# Side-chain replacements in a minibinder against TsaE

The target is the tRNA threonylcarbamoyladenosine biosynthesis protein TsaE, from Myxococcota: MTTRSPAETADVAEHLGRVAAPGTVVGLVGDLGAGKTLFVQGLARGLGVPADVRVVSPTFTLINEYGGGRLPLYHADLYRLERRDEVDDIGLDEVVRGDGVVAIEWADRFDVLGADALIVRLRTTGATERVIEVDATGPAARAVADAWADALAAAWIERA

The starting design is a 94-residue minibinder: MSVKERLKELAKRIEELAKEYGIEAKVYPLRRKSKDGEILFLALLLRIKDPDDPERSRLILLLFKIDADDFDEEKIIEIVEDVLEKEREERERR

The predicted pose of the binder on its target:
Amino acid sequence: MTTRSPAETADVAEHLGRVAAPGTVVGLVGDLGAGKTLFVQGLARGLGVPADVRVVSPTFTLINEYGGGRLPLYHADLYRLERRDEVDDIGLDEVVRGDGVVAIEWADRFDVLGADALIVRLRTTGATERVIEVDATGPAARAVADAWADALAAAWIERA
Amino acid sequence: MSVKERLKELAKRIEELAKEYGIEAKVYPLRRKSKDGEILFLALLLRIKDPDDPERSRLILLLFKIDADDFDEEKIIEIVEDVLEKEREERERR
Repeated sequence: MTTRSPAETADVAEHLGRVAAPGTVVGLVGDLGAGKTLFVQGLARGLGVPADVRVVSPTFTLINEYGGGRLPLYHADLYRLERRDEVDDIGLDEVVRGDGVVAIEWADRFDVLGADALIVRLRTTGATERVIEVDATGPAARAVADAWADALAAAWIERA
Repeated sequence: MSVKERLKELAKRIEELAKEYGIEAKVYPLRRKSKDGEILFLALLLRIKDPDDPERSRLILLLFKIDADDFDEEKIIEIVEDVLEKEREERERR
């Protein structure tokens, strides 16, 4: 059932939200329907963004900001952008350099992540399988990835 | 053999297989309560260090939903081995 697969993607992302540090940048890569927006919903939940806040992919090349949690969450989606200068126009570089948590859907379309980011690749390989591949490209991202893996392991030991 | 015992043995097989590829794998049989009963999963956490840059790392998470009455250990092993082989090939290209 597809609803169970979406819930597990969001649960994994929730553990990232609990450990994310100021300035954490997350690039989300995957085909349409791979669970990128669900990942952002889980991330928001883990950051403590209130449950009544609607986390949806931005429209009209905007950056959504979700507050009320431990850190601000900025959410961009590059799917509909056609040119690099449109990325510059929405001010994404300033947000990426900031102290919030940044989640960028379709982050592989343009070079927007900087040198120290988490690249999260989501694949749906069938109704019963999910593959999540994570590259931490610098020291701050690696520290967050290690904390994320530790949080997942602890939660999964408890659930086993 | 019970589903719990089968998953426990499958987890050991996966951990041993990953070790042959030089990859640390932790494997977790999980239960989740739903309104339709209990849902079983097998969750894998693979930690892969970049040999060229110790400040970079890679994680791979695999989540398999388990039908207690109808799951195929050999299919799961095949999927895991494909992932491990792809990682070995990526390392060799560097």

The site combines an exposed β-strand edge with the helices beside it. The binder's third strand pairs with the target backbone from Thr128 to Ala136, while its first two strands lie across the target's C-terminal helix, around Ala149 and Trp156, and reach Glu8 on the N-terminal helix.

All structures and binding effects here are computed, not measured. Each round makes one replacement in the template, meaning the best design so far, and is judged against it.

## Round 1: Tyr28 to Phe

Tyr28 to Phe: no real change in predicted binding. On the binder's first strand, either ring rests against target Ala153, Trp156 and Ile157, so the hydroxyl appears dispensable. The template keeps Tyr28.

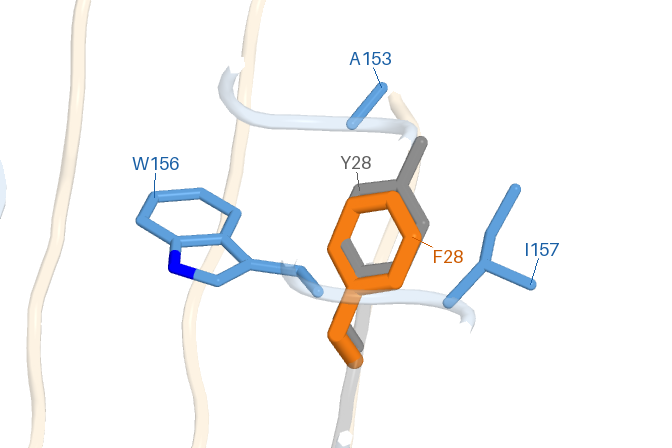
Tyr28 to Phe, with the old side chain in gray, the new one in orange, and target Ala153, Trp156 and Ile157 in blue. Here and below, any dashes link polar atoms that lie close in one sampled model; the description keeps to bonds found in a majority of the models.

## Round 2: Ile60 to Glu

In the Ile60 to Glu variant, the predicted interaction with the target is greatly weakened. Ile60, on the pairing strand, lies against target Glu133, and the variant cannot be placed reliably on the target. A carboxylate here would probably repel Glu133, and glutamate also favors a strand less than isoleucine does. Ile60 stays.

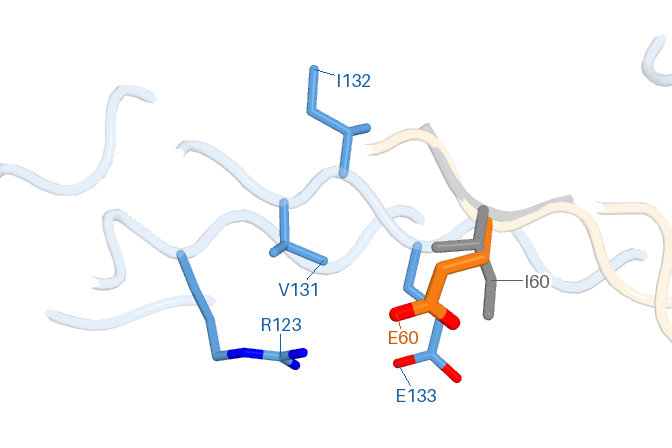
Ile60 to Glu, with target Arg123, Val131, Ile132 and Glu133.

## Round 3: Pro54 to Arg

Pro54 to Arg in the binder is expected to be on par with the template. This loop residue hydrogen-bonds to target Arg142 through its backbone, which arginine does as well, so the side chain probably matters little. Pro54 is retained.

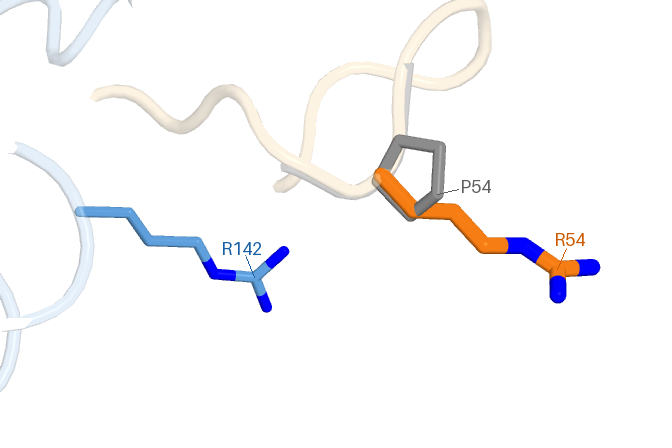
Pro54 to Arg, with target Arg142.

## Round 4: Leu61 to Tyr

Leu61 to Tyr seems to hurt modelled binding badly. Leu61 points from the pairing strand toward target Ile132 and Leu152. Tyrosine keeps the backbone hydrogen bond and the contact with Ile132, but exchanges Leu152 for Val12. Nearby, binder Leu63 leaves target Trp156 for Glu8. The long, polar-tipped ring is probably too much for this space between strand and helices. Leu61 stays.

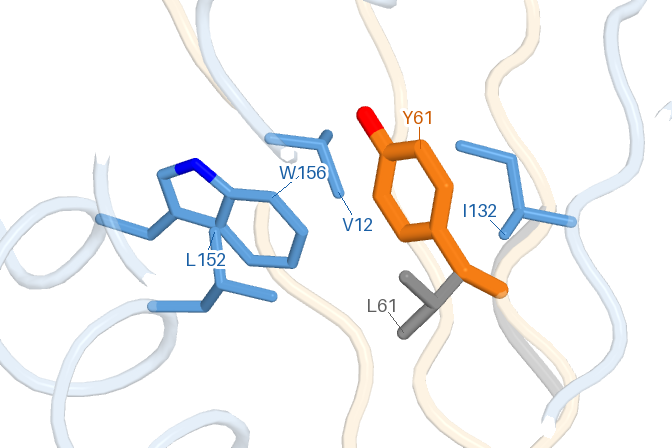
Leu61 to Tyr, with target Val12, Ile132, Leu152 and Trp156.

## Round 5: Leu59 to Lys

Leu59 to Lys: a far worse binder by prediction. Leu59 pairs its backbone with target Val134 and sets its side chain among Val134, Ala145 and Ala149. With lysine, no convincing complex emerges, plausibly because this nonpolar patch cannot compensate for burying a charge. The template keeps Leu59.

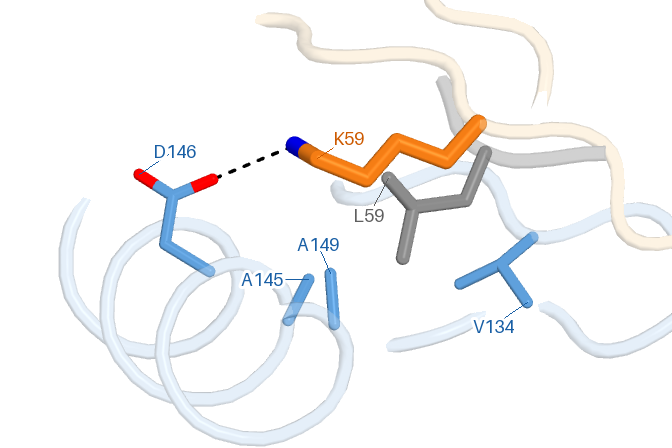
Leu59 to Lys, with target Val134, Ala145, Asp146 and Ala149.

## Round 6: Lys86 to Glu

In the Lys86 to Glu variant, the computed interaction is preserved. Lys86, on the binder's second helix, sits near the similarly charged target Arg123. Glutamate makes a salt bridge with that arginine but also comes close to target Glu133, so the gain and the new repulsion may cancel. Lys86 remains.

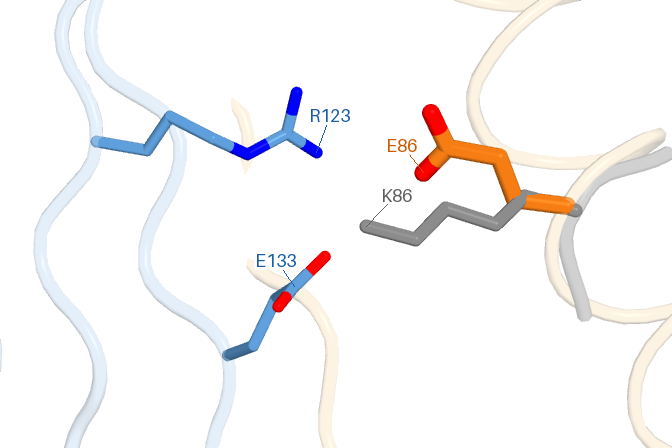
Lys86 to Glu, with target Arg123 and Glu133.

## Round 7: Ile60 to Val

Ile60 to Val is predicted to leave the binder level with the template. Valine still touches target Glu133, though binder Leu62 loses contact with target Val131. Set beside the glutamate result, this suggests that an uncharged, β-branched residue suits the position, with some freedom in size. Ile60 is kept.

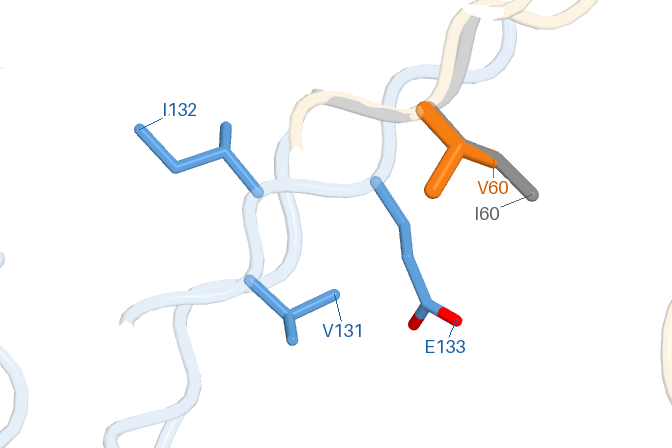
Ile60 to Val, with target Val131, Ile132 and Glu133.

## Round 8: Glu55 to Ser

Glu55 to Ser seems not to matter for computed binding. Both residues lean on target Pro139 from the loop before the pairing strand, a contact that apparently needs neither length nor charge. Glu55 stays.

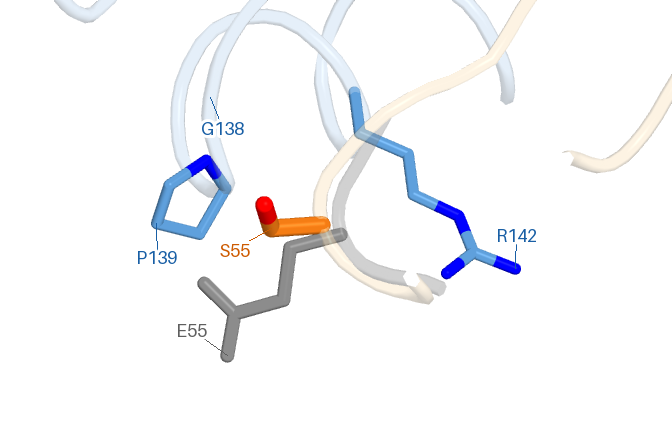
Glu55 to Ser, with target Gly138, Pro139 and Arg142.

## Round 9: Ile39 to Gln

Ile39 to Gln: essentially no change in predicted binding. Neither side chain at this second-strand position makes a lasting contact with the target, which probably explains why a polar residue is tolerated. The template keeps Ile39.

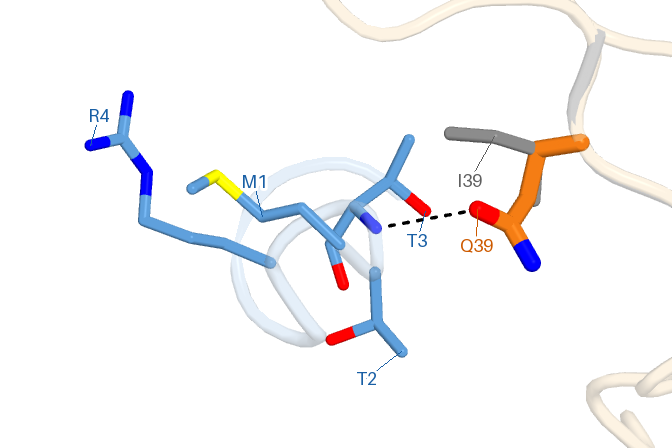
Ile39 to Gln, with target Met1, Thr2, Thr3 and Arg4.

## Round 10: Pro54 to Gln

In the Pro54 to Gln variant, the modelled interaction is maintained. The backbone hydrogen bond to target Arg142 persists, as it does with arginine, supporting the idea that this loop position works through its main chain. Pro54 remains.

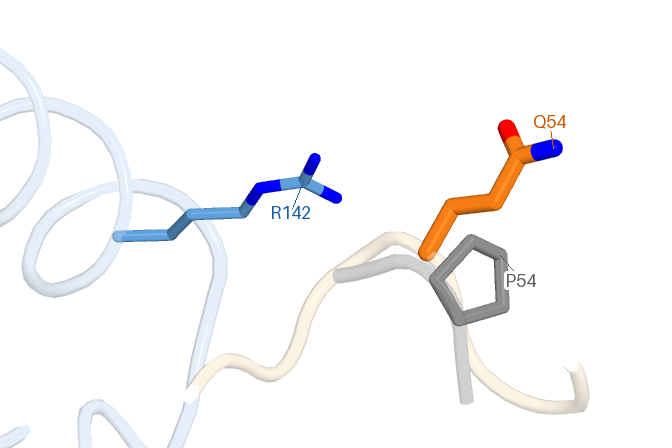
Pro54 to Gln, with target Arg142.

## Round 11: Leu45 to Phe

Leu45 to Phe is expected to give a much poorer binder than the template. From the second strand, Leu45 meets target Ala149, whereas phenylalanine reaches Leu152 and Ala153. The binder's first strand loses contacts too: Tyr28 with target Trp156, Leu30 with Arg159, and the salt bridge from Arg32 to Glu8. The ring may be wedging the sheet away from the helices. Leu45 stays.

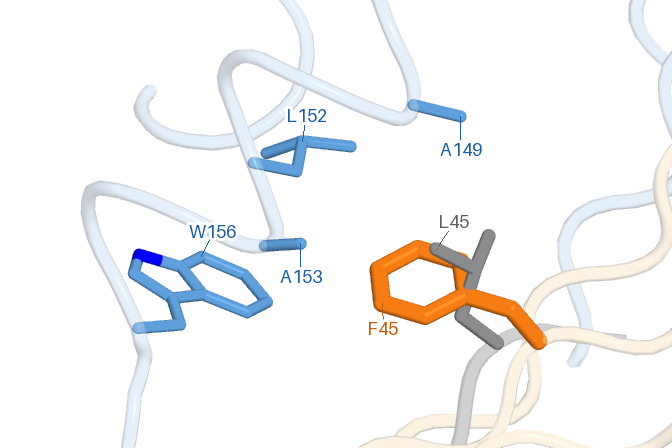
Leu45 to Phe, with target Ala149, Leu152, Ala153 and Trp156.

## Round 12: Ala43 to Gln

Ala43 to Gln appears very damaging to predicted binding. The alanine methyl, on the second strand, sits directly against target Trp156. The variant has no trustworthy bound arrangement to inspect, but a longer, polar side chain probably finds no room beside the indole. Ala43 is retained.

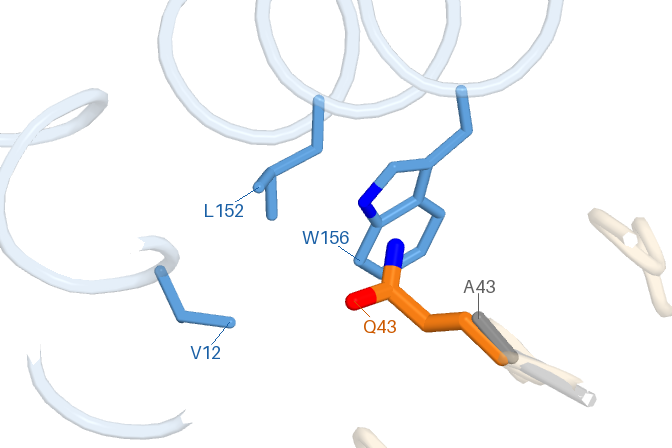
Ala43 to Gln, laid onto the template's pose, with target Val12, Leu152 and Trp156.

## Round 13: Ala43 to Arg

Ala43 to Arg: a far worse binder in the calculation. Again, the close fit of alanine against target Trp156 gives way to an uncertain placement. Arginine can stack on tryptophan where space allows, so similar losses with a neutral and a charged side chain point to size as the likely problem. Ala43 stays.

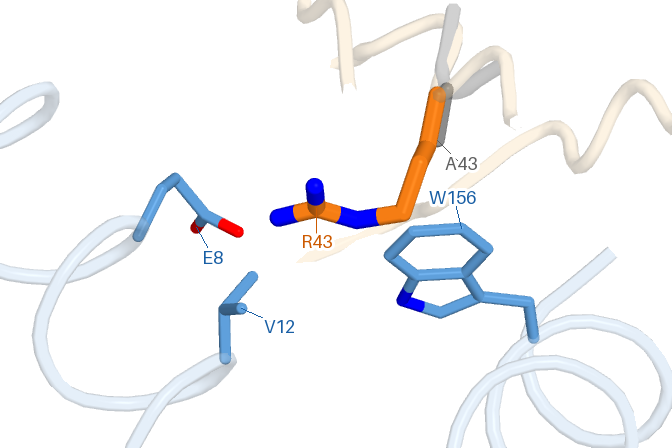
Ala43 to Arg, laid onto the template's pose, with target Glu8, Val12 and Trp156.

## Round 14: Lys65 to Tyr

In the Lys65 to Tyr variant, the predicted interaction is strengthened. At the far end of the pairing strand, Lys65 touches target Thr128 and shares a backbone hydrogen bond with it. Tyrosine keeps both and also reaches the target's N-terminal helix, lying against Arg4 and Glu8 and hydrogen-bonding to Glu8.

Elsewhere, binder Leu30 picks up target Ala160, while binder Leu63 loses Trp156. The new link to the helix is the likeliest source of the gain. This variant becomes the template.

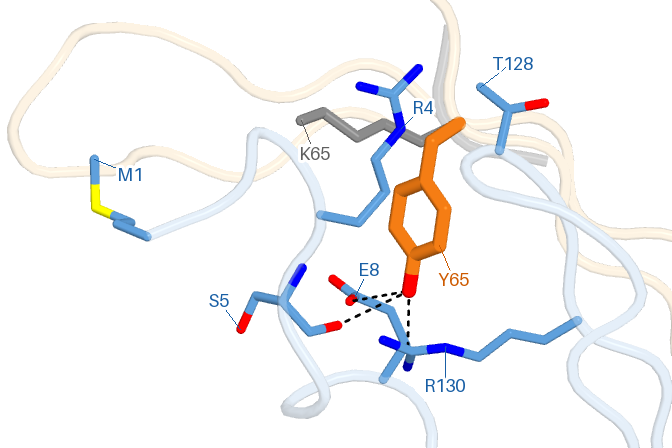
Lys65 to Tyr, with target Met1, Arg4, Ser5, Glu8, Thr128 and Arg130.

## Round 15: Leu30 to Tyr

Leu30 to Tyr is expected to give a better binder than the template. On the first strand, Leu30 touches target Trp156, Arg159 and Ala160. Tyrosine gives up Ala160, keeps the others, and extends to touch and hydrogen-bond with target Glu8. Binder Arg31 gains a backbone hydrogen bond with target Arg159, and binder Leu63 regains Trp156.

In exchange, binder Tyr65 loses its hydrogen bond to Glu8, and binder Arg47 and Leu59 lose their packing against target Ala149 and Val134, respectively. A ring that bridges both target helices, together with the new backbone bond, plausibly outweighs these losses. The template now carries Tyr30 and Tyr65.

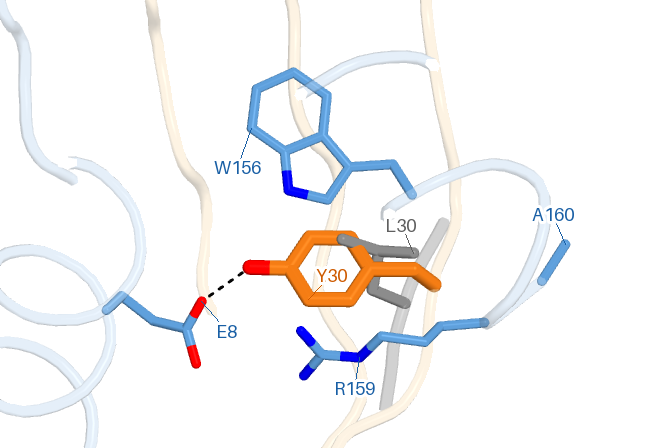
Leu30 to Tyr, with target Glu8, Trp156, Arg159 and Ala160.

## Round 16: Tyr65 to Glu

Tyr65 to Glu seems to make little difference to modelled binding. Glutamate loses the contact with target Arg4 but still touches Thr128 and pairs with its backbone. With binder Tyr30 now supplying the hydrogen bond to target Glu8, the ring at 65 may matter less than when it was introduced. The template keeps Tyr65.

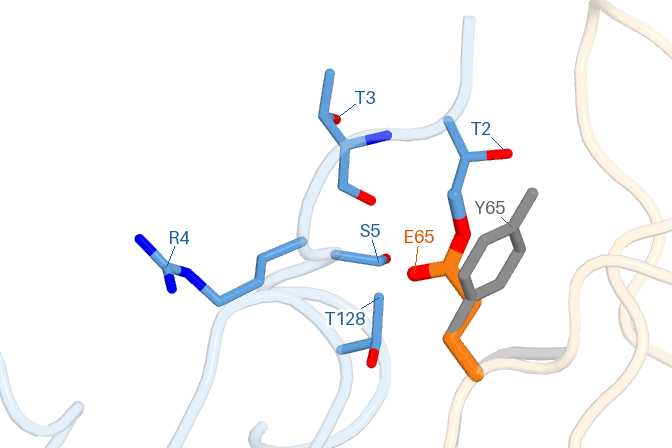
Tyr65 to Glu, with target Thr2, Thr3, Arg4, Ser5 and Thr128.

## Round 17: Leu61 to Ile

Leu61 to Ile: no appreciable change in predicted binding. In this template, Leu61 touches target Val12 and Leu152. Isoleucine touches Ile132 and Leu152 and preserves the backbone bond to Ile132. Binder Leu45 gains target Ala153 and Trp156, while binder Leu59 loses Ala145. The space that takes tyrosine so poorly seems to accommodate a reshaped aliphatic group of the same volume. Leu61 stays.

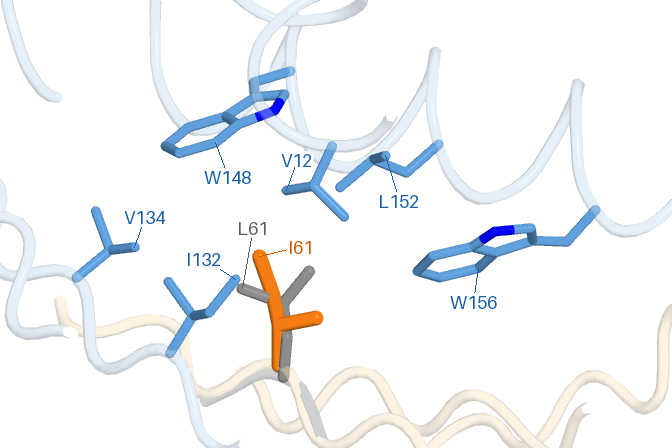
Leu61 to Ile, with target Val12, Ile132, Val134, Trp148, Leu152 and Trp156.

## The design with Leu30 to Tyr and Lys65 to Tyr

The best design overall carries Tyr30 and Tyr65, has a confidently modelled interface, and is predicted to bind better than the start.

Its sequence is: MSVKERLKELAKRIEELAKEYGIEAKVYPYRRKSKDGEILFLALLLRIKDPDDPERSRLILLLFYIDADDFDEEKIIEIVEDVLEKEREERERR

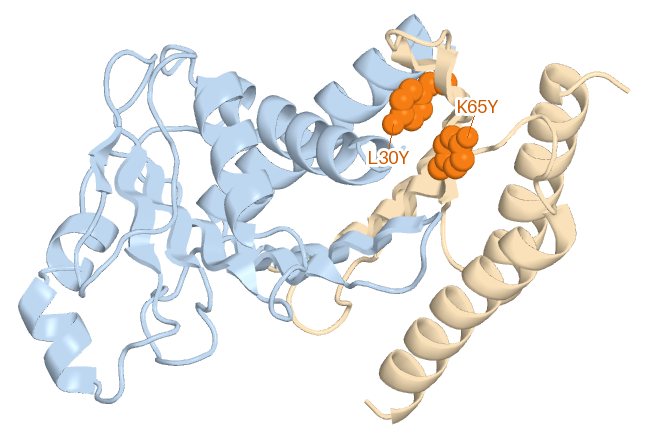
The whole final complex, with the target in pale blue, the binder in pale orange, and the replaced side chains, Tyr30 and Tyr65, as orange spheres.

## What this target wants from a binder

The predictions favor a strand paired along the target's open edge, with binder residues 57, 59, 61, 63 and 65 bonding to the backbone of target Ala136, Val134, Ile132, Arg130 and Thr128. Around it they favor a closely fitted nonpolar layer: leucine at binder positions 45 and 59, leucine or isoleucine at 61, and alanine at 43 against target Trp156. Isoleucine or valine serves at 60, and tyrosine or phenylalanine at 28. Binder Arg32, Arg47 and Arg58 form salt bridges with acidic target residues, though no round tests their worth.

The predicted gains come from tyrosines that keep the main contacts of their positions while reaching the target's N-terminal helix at Glu8. Once Tyr30 makes that link, position 65 also accepts glutamate. The replacements tried at binder positions 39, 54, 55 and 86 change little, even where a salt bridge appears.

The predictions argue most strongly against extra bulk or charge in the middle of the interface: glutamine or arginine at 43, phenylalanine at 45, tyrosine at 61, lysine in the nonpolar patch at 59, and glutamate at 60 beside target Glu133.